The target is a bacterial nucleotidase.

Target sequence: MLNKIALDLDGVIFDYEKTFRKKAAELGLNISIKRPEIYNMADRYEITAEQVSLINSKIDFSDMEVFDEVINLKHHIKDIKCFITASPKEALHLRKLNVSKVLGKDIPVYHADTKEKHRIISELGIKYFIDDYNLAIHHIELNCPECNAYWLNRGYGDFSLTEPENKINSLTEFFKKNY

Starting minibinder: SREEERAVRAIFRKIEDEFEEAGRPFDKEEGREEFVKRAKEKLPDLPEDKILDYYEFLYKVFELANN

Here is the predicted structure of the unmutated complex.
Amino acid sequence: MLNKIALDLDGVIFDYEKTFRKKAAELGLNISIKRPEIYNMADRYEITAEQVSLINSKIDFSDMEVFDEVINLKHHIKDIKCFITASPKEALHLRKLNVSKVLGKDIPVYHADTKEKHRIISELGIKYFIDDYNLAIHHIELNCPECNAYWLNRGYGDFSLTEPENKINSLTEFFKKNY
Amino acid sequence: SREEERAVRAIFRKIEDEFEEAGRPFDKEEGREEFVKRAKEKLPDLPEDKILDYYEFLYKVFELANN
Repeated sequence: MLNKIALDLDGVIFDYEKTFRKKAAELGLNISIKRPEIYNMADRYEITAEQVSLINSKIDFSDMEVFDEVINLKHHIKDIKCFITASPKEALHLRKLNVSKVLGKDIPVYHADTKEKHRIISELGIKYFIDDYNLAIHHIELNCPECNAYWLNRGYGDFSLTEPENKINSLTEFFKKNY
Repeated sequence: SREEERAVRAIFRKIEDEFEEAGRPFDKEEGREEFVKRAKEKLPDLPEDKILDYYEFLYKVFELANN
């Protein structure tokens, strides 16, 4: 029986915030987390959307910071079907290169905004999905009853919504629960 | 319960599909009325206030994801 796992990239595989803060510092911008519970970067750091866009424009999306535990995904590499990211389509080729470098295998990377991730999950018959954004998990639970969607708790989200029932604090925890 | 949650999600999805099939945008009030009706039929022991709580949550998820 083949398990088909799909994962988000930012906040799951790649430490986007660490990458973002390092780039901001290189640009001489003095930023810090102001609202640690907030998912939206401009609100979270209390900076303008234009400043977020500027910092993002300087990030090398082919060489982002990686969470320490990600190396352990290699033990499950055959079950990883794809990655699904809301990051811009224009950078997908760079994201794919970064994944290949980190994991040692070419794995598809698809673009989908939060409201569209369920379409890819359904089309590919994804059994497990992991995302750091609680809204995305709730939306997939609503639209994909056959998918076991897990919220990777990084401390932020849209907390006008509840925490998803399938909550993990690490990828290691996910594999302990399901393997 | 998980069975209860799955049932109310299925009801909401079906109503959403019906709006889409009819070529109509999802109407919050019409959807609420239909959701309450179907939930009372499917889950007769579920109090109406809990049915309404489910609908408001599911609609919020739908709305936030689409906006």

Every structure here, and every gain or loss in binding, is a computational estimate rather than a measurement.

## Round 1

What happens to binding with L58F/K60L? It is predicted to get much weaker, and the variant cannot be placed reliably on the target. In the starting binder, Lys60 hydrogen-bonds to the backbone of target Ser160 and rests against target Leu161, while Leu58 only grazes target Leu142. A leucine side chain cannot make that hydrogen bond, which may contribute. The starting binder remains the working design.

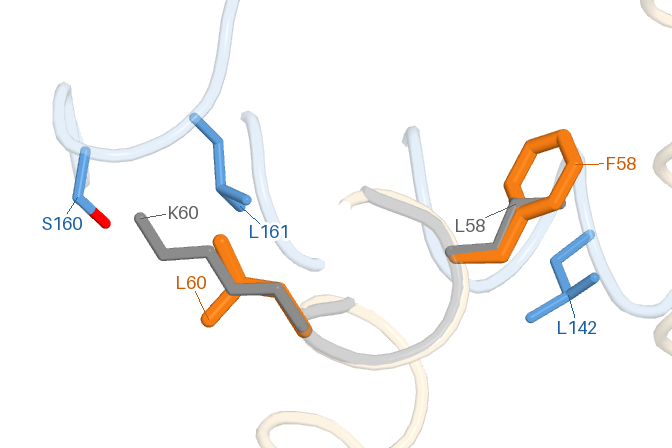
K60L and L58F overlaid on the earlier pose, with old side chains gray, new ones orange, and target Leu142, Ser160 and Leu161 blue. Throughout, dashed lines are the polar contacts of just the one model drawn; some don't hold up in repeat predictions, and the text doesn't count them.

## Round 2

Which direction does binding move with F57Y/A65K? Sharply downward in the prediction, with no dependable binding mode. Binder Phe57 lies against target His138, Leu161 and Thr162, and binder Ala65 against target Lys115 and His139. Tyrosine adds a hydroxyl to accommodate, and lysine brings bulk and positive charge beside a target lysine. Either could be responsible.

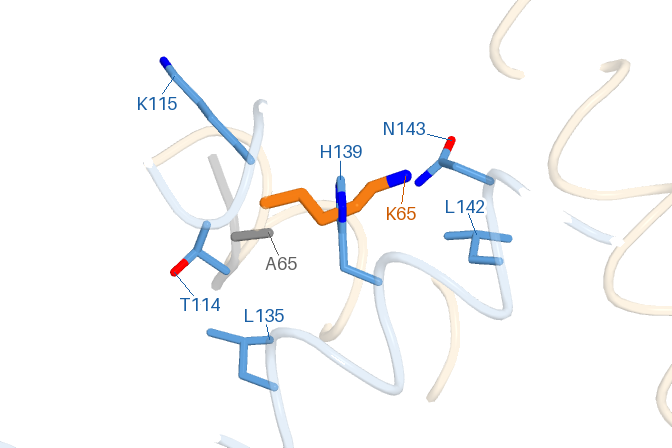
A65K overlaid on the earlier pose, near target Lys115, Leu135 and His139.

## Round 3

Does R9S/F57Y reduce binding to the target? Yes, predicted binding falls steeply, and the binder's placement becomes uncertain. Binder Arg9 forms a salt bridge with target Glu141 and leans on target Leu142, whereas serine is short and uncharged. F57Y has now appeared in two losses, but never alone.

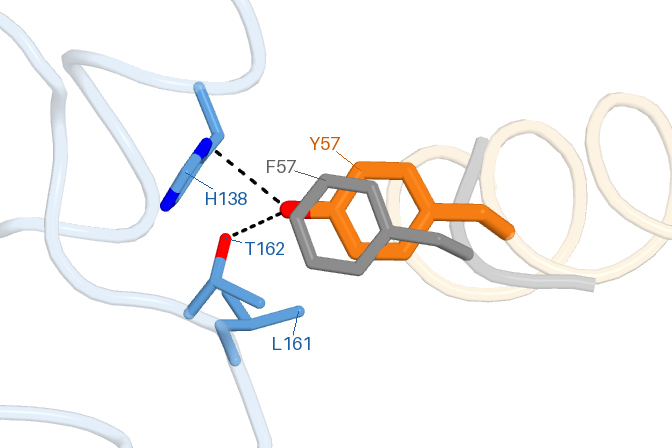
F57Y with target His138, Leu161 and Thr162.

## Round 4

Does E5F/N66D confer improved recognition of the target? No, modelled recognition worsens greatly. Replacing binder Glu5 removes a like charge near target Glu165, but phenylalanine finds no lasting contact. Binder Asp66 only brushes target Lys115, as asparagine did. Elsewhere, binder Arg6 and Arg9 pair with target Glu165 in place of Arg2, and binder Arg13 loses its hydrogen bond to the backbone of target Leu142. That rearrangement may outweigh any relief of repulsion.

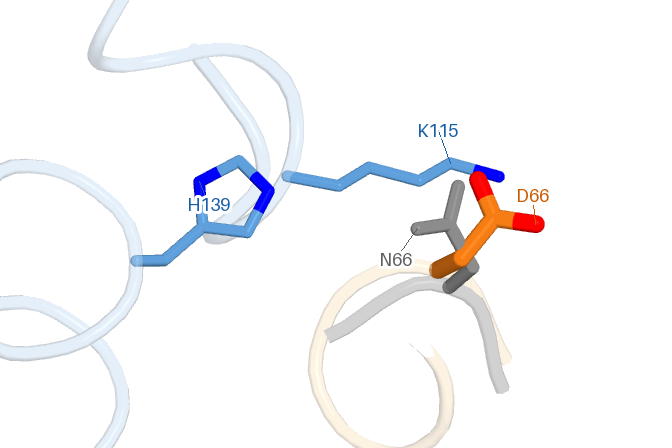
N66D with target Lys115 and His139.

## Round 5

Can you say whether R9Q/R13K/L58I/A65E raises binding? It doesn't; computed binding is far lower, with no trustworthy arrangement. Glutamine lacks the charge that pairs binder Arg9 with target Glu141, and lysine may not reproduce binder Arg13's fit against target Leu142, Asn143 and Pro145. Glutamate at binder position 65 might attract target Lys115, but any such benefit fails to rescue the set.

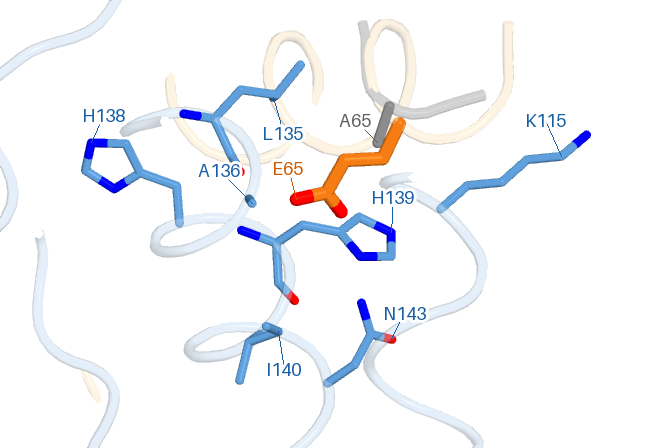
A65E overlaid on the earlier pose, near target Lys115, Leu135 and His139.

## Round 6

How would you rate F12M/F57T/K60T/V61Y: helps, hurts, or neutral? It hurts badly in the prediction, leaving the complex unresolved. Binder Phe12 contacts target Leu142, while binder Phe57, Lys60 and Val61 gather around target Leu161. The threonines shorten two of those side chains, and tyrosine may be too large where valine meets target His138 and His139. Their individual effects cannot be separated.

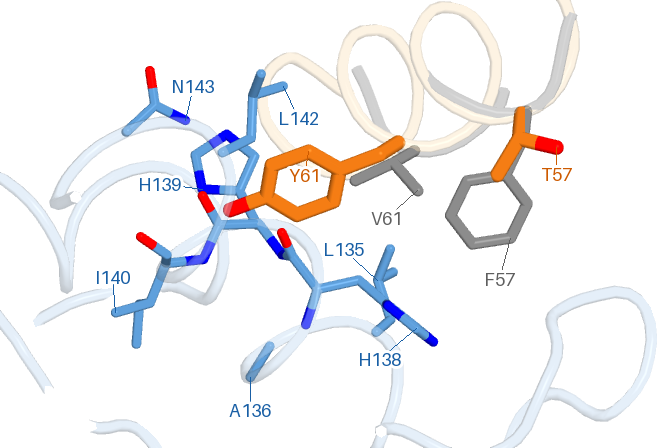
V61Y and F57T overlaid on the earlier pose, near target His138, His139 and Leu142.

## Round 7

What happens to binding if we go with F12M/E16I? It is predicted to improve, and this variant becomes the working design. Binder Met12 keeps phenylalanine's contact with target Leu142. At binder position 16, a faint contact with target Asn143 gives way to a faint one with Leu142. Flexible methionine and nonpolar isoleucine may make better surroundings for that leucine, though neither mutation can be credited alone.

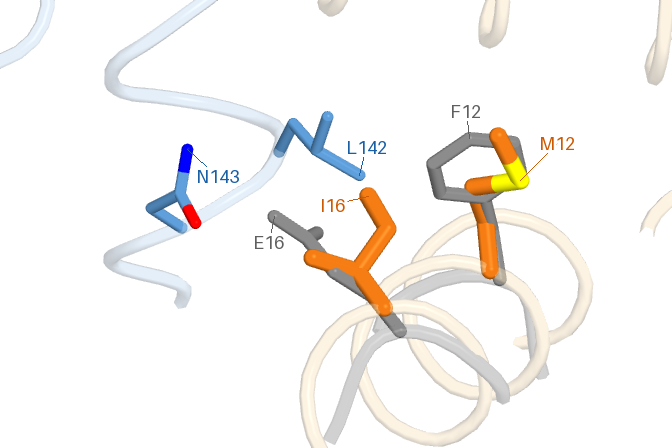
F12M and E16I with target Leu142 and Asn143.

## Round 8

Which direction does binding move with R9K/R13H/K60E/A65G? Far downward, by the computed estimate, and no reliable complex emerges. Both binder arginines beside target Leu142 become shorter residues. Glutamate cannot donate binder Lys60's hydrogen bond to target Ser160, and glycine removes the methyl group at binder position 65 and may loosen the helix. Any of these could contribute.

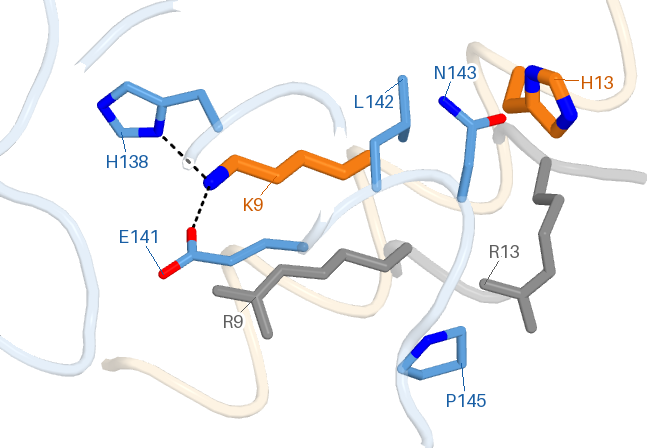
R13H and R9K with target Glu141, Leu142, Asn143 and Pro145.

## Round 9

Does R9Q/K60V/L64N/A65R reduce binding? Yes, a large reduction is predicted, with the binder's position left in doubt. Binder Leu64 sits against target Leu135 and Leu161, a hydrophobic patch that probably suits polar asparagine poorly. The set also removes the side chains that bond to target Glu141 and Ser160, and puts a positive arginine where alanine met target Lys115.

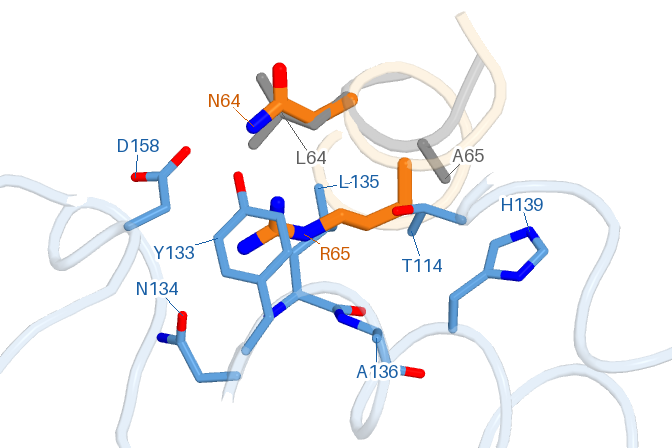
A65R and L64N overlaid on the earlier pose, near target Thr114, Leu135 and His139.

## Round 10

Does R9Q/R13M/K60G/L64F improve recognition of the target? No, predicted recognition is much worse, without a convincing fit. Phenylalanine keeps binder position 64 hydrophobic, though larger. The other mutations remove the groups behind the salt bridge to target Glu141 and the hydrogen bonds to target Leu142 and Ser160, which plausibly help orient the binder.

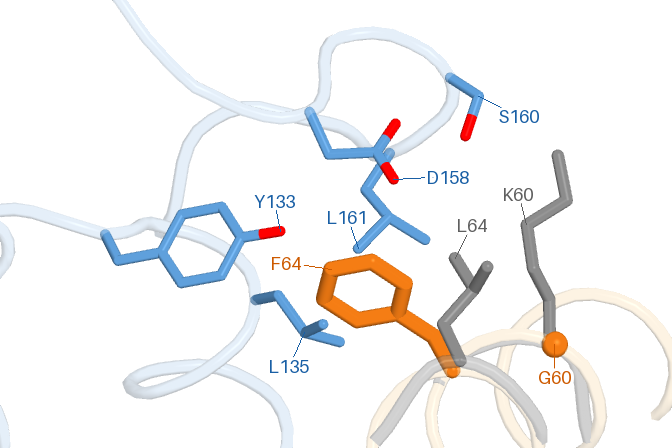
L64F and K60G overlaid on the earlier pose, near target Leu135, Ser160 and Leu161.

## Round 11

Would you say R9Q/R13K/L58V/A65L raises binding? It doesn't; it lowers modelled binding considerably. Binder Leu65 reaches target Thr114 and Leu135 as well as Lys115 and His139, and binder Val58 and Val61 settle against target Leu142. However, binder Gln9 lacks the salt bridge to target Glu141, Lys13 lacks the hydrogen bond to target Leu142, and Met12 slips off that leucine. The added packing apparently does not compensate.

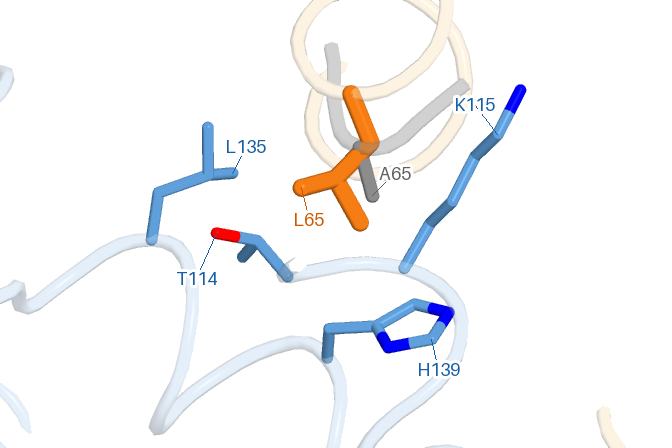
A65L with target Thr114, Lys115, Leu135 and His139.

## Round 12

Is R9F/R13Q helpful, harmful, or neutral? It is predicted to be very harmful, and no clear binding mode remains. Only the binder's two arginines at target Leu142 change, so at least one of these substitutions is costly. Phenylalanine cannot form a salt bridge with target Glu141, and glutamine may be too short to reach the backbone of Leu142.

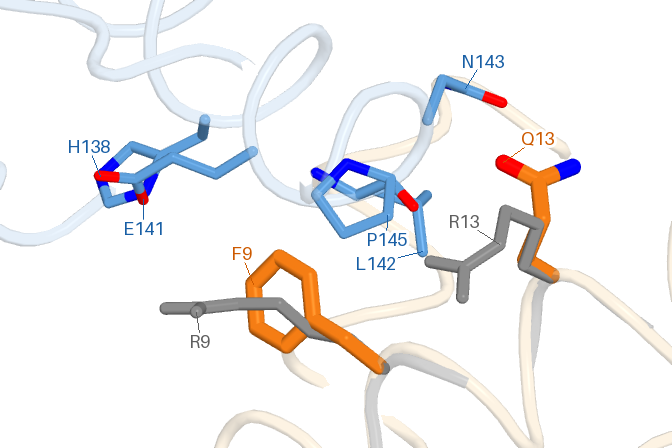
R9F and R13Q overlaid on the earlier pose, near target Glu141, Leu142 and Asn143.

## Round 13

What happens to binding with R9M/F57L? It gets much weaker in the prediction, and the binder shifts. Binder Met9 still touches target Leu142 but leaves Glu141, while binder Leu57 keeps target Leu161 and trades His138 for Ser160. Binder Glu5 gains a hydrogen bond to target Thr162, and binder Arg6 a salt bridge to target Glu165. Yet the binder's unmutated Arg13 and Lys60 both lose their hydrogen bonds to the target backbone, suggesting that these depend on how nearby residues seat the binder.

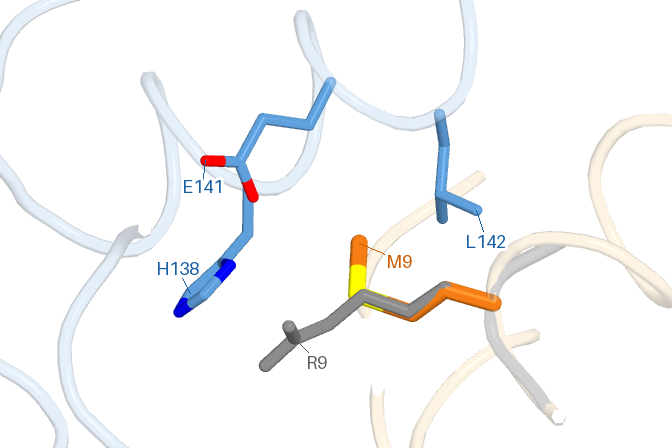
R9M near target His138, Glu141 and Leu142, with the old binder overlaid on the new pose.

## Round 14

Which way does binding move with E5R/R13A/A65V/N66V? Steeply downward, as computed. Binder Arg5 turns a like-charge approach to target Glu165 into a salt bridge. But binder Ala13 retains none of arginine's contacts, Val65 keeps target His139 while losing Lys115, and Val66 has no stable partner. Losing binder Arg13 is a plausible cause, though it is not isolated.

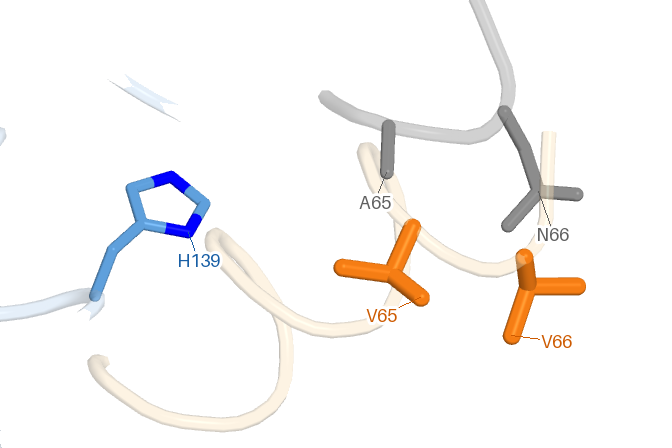
A65V and N66V near target His139, with the old binder overlaid on the new pose.

## Round 15

Does I11V/E33R/Y54H/F62H reduce binding to the target? No, it increases predicted binding, and all four mutations join the working design. These binder positions span three helices, and none has a sustained target contact before or after. The contacts therefore do not explain the gain, although an indirect effect on the binder's shape or charge is possible.

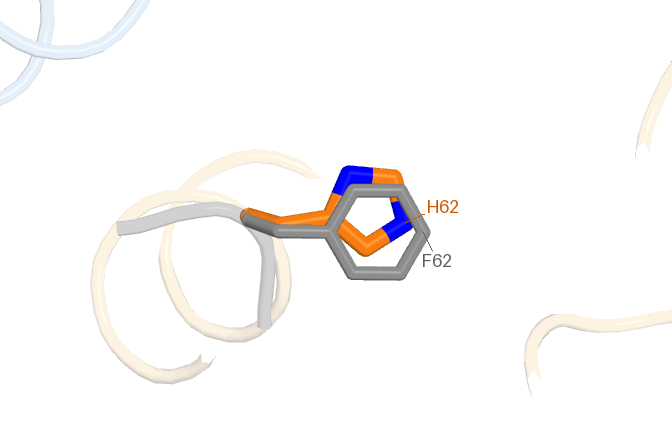
F62H, with no target residue near enough to be drawn.

## What this target wants

The best design overall is that of round 15, carrying I11V/F12M/E16I/E33R/Y54H/F62H. It is predicted to bind better than the starting binder, with a confidently modelled interface.

Final sequence: SREEERAVRAVMRKIIDEFEEAGRPFDKEEGRREFVKRAKEKLPDLPEDKILDHYEFLYKVHELANN

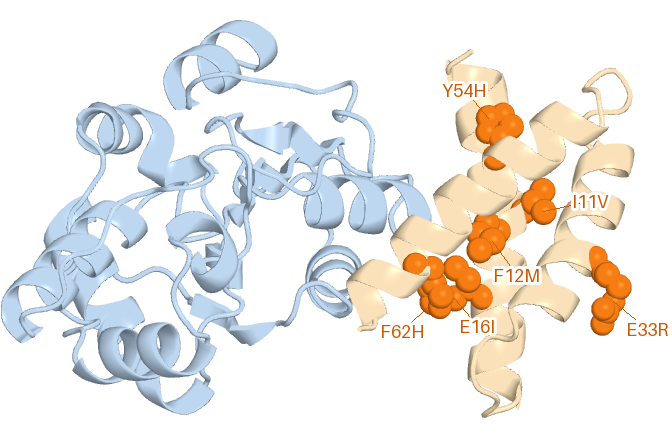
The final complex, with the target pale blue, the binder pale orange, and side chains that differ from the start as orange spheres.

On the binder's first helix, the predictions favor arginines at positions 9 and 13 and a hydrophobic residue at 12, all against target Leu142, with Met12 and Ile16 preferred as a pair. Binder Arg13 hydrogen-bonds to that leucine's backbone, a bond missing from every losing variant that can be placed. Binder Arg9 still contacts target Glu141 in the final model, though without the salt bridge. Binder Arg2 and Glu20 pair with target Glu165 and Arg119, respectively.

On the binder's third helix, the predictions favor aromatic Phe57 and aliphatic Val61 and Leu64 over target Leu135, His138, His139 and Leu161. They also favor binder Lys60 as a donor to the backbone of target Ser160, small Ala65 against target His139, and Asn66 beside target Lys115.

They disfavor giving up the polar anchors for extra packing or new salt bridges, as well as every tested set that replaces binder Phe57 or Ala65. Since mutations always come in groups here, these preferences are inferred from combinations. Both predicted gains leave the binder's Arg9, Arg13 and third-helix contact residues unchanged.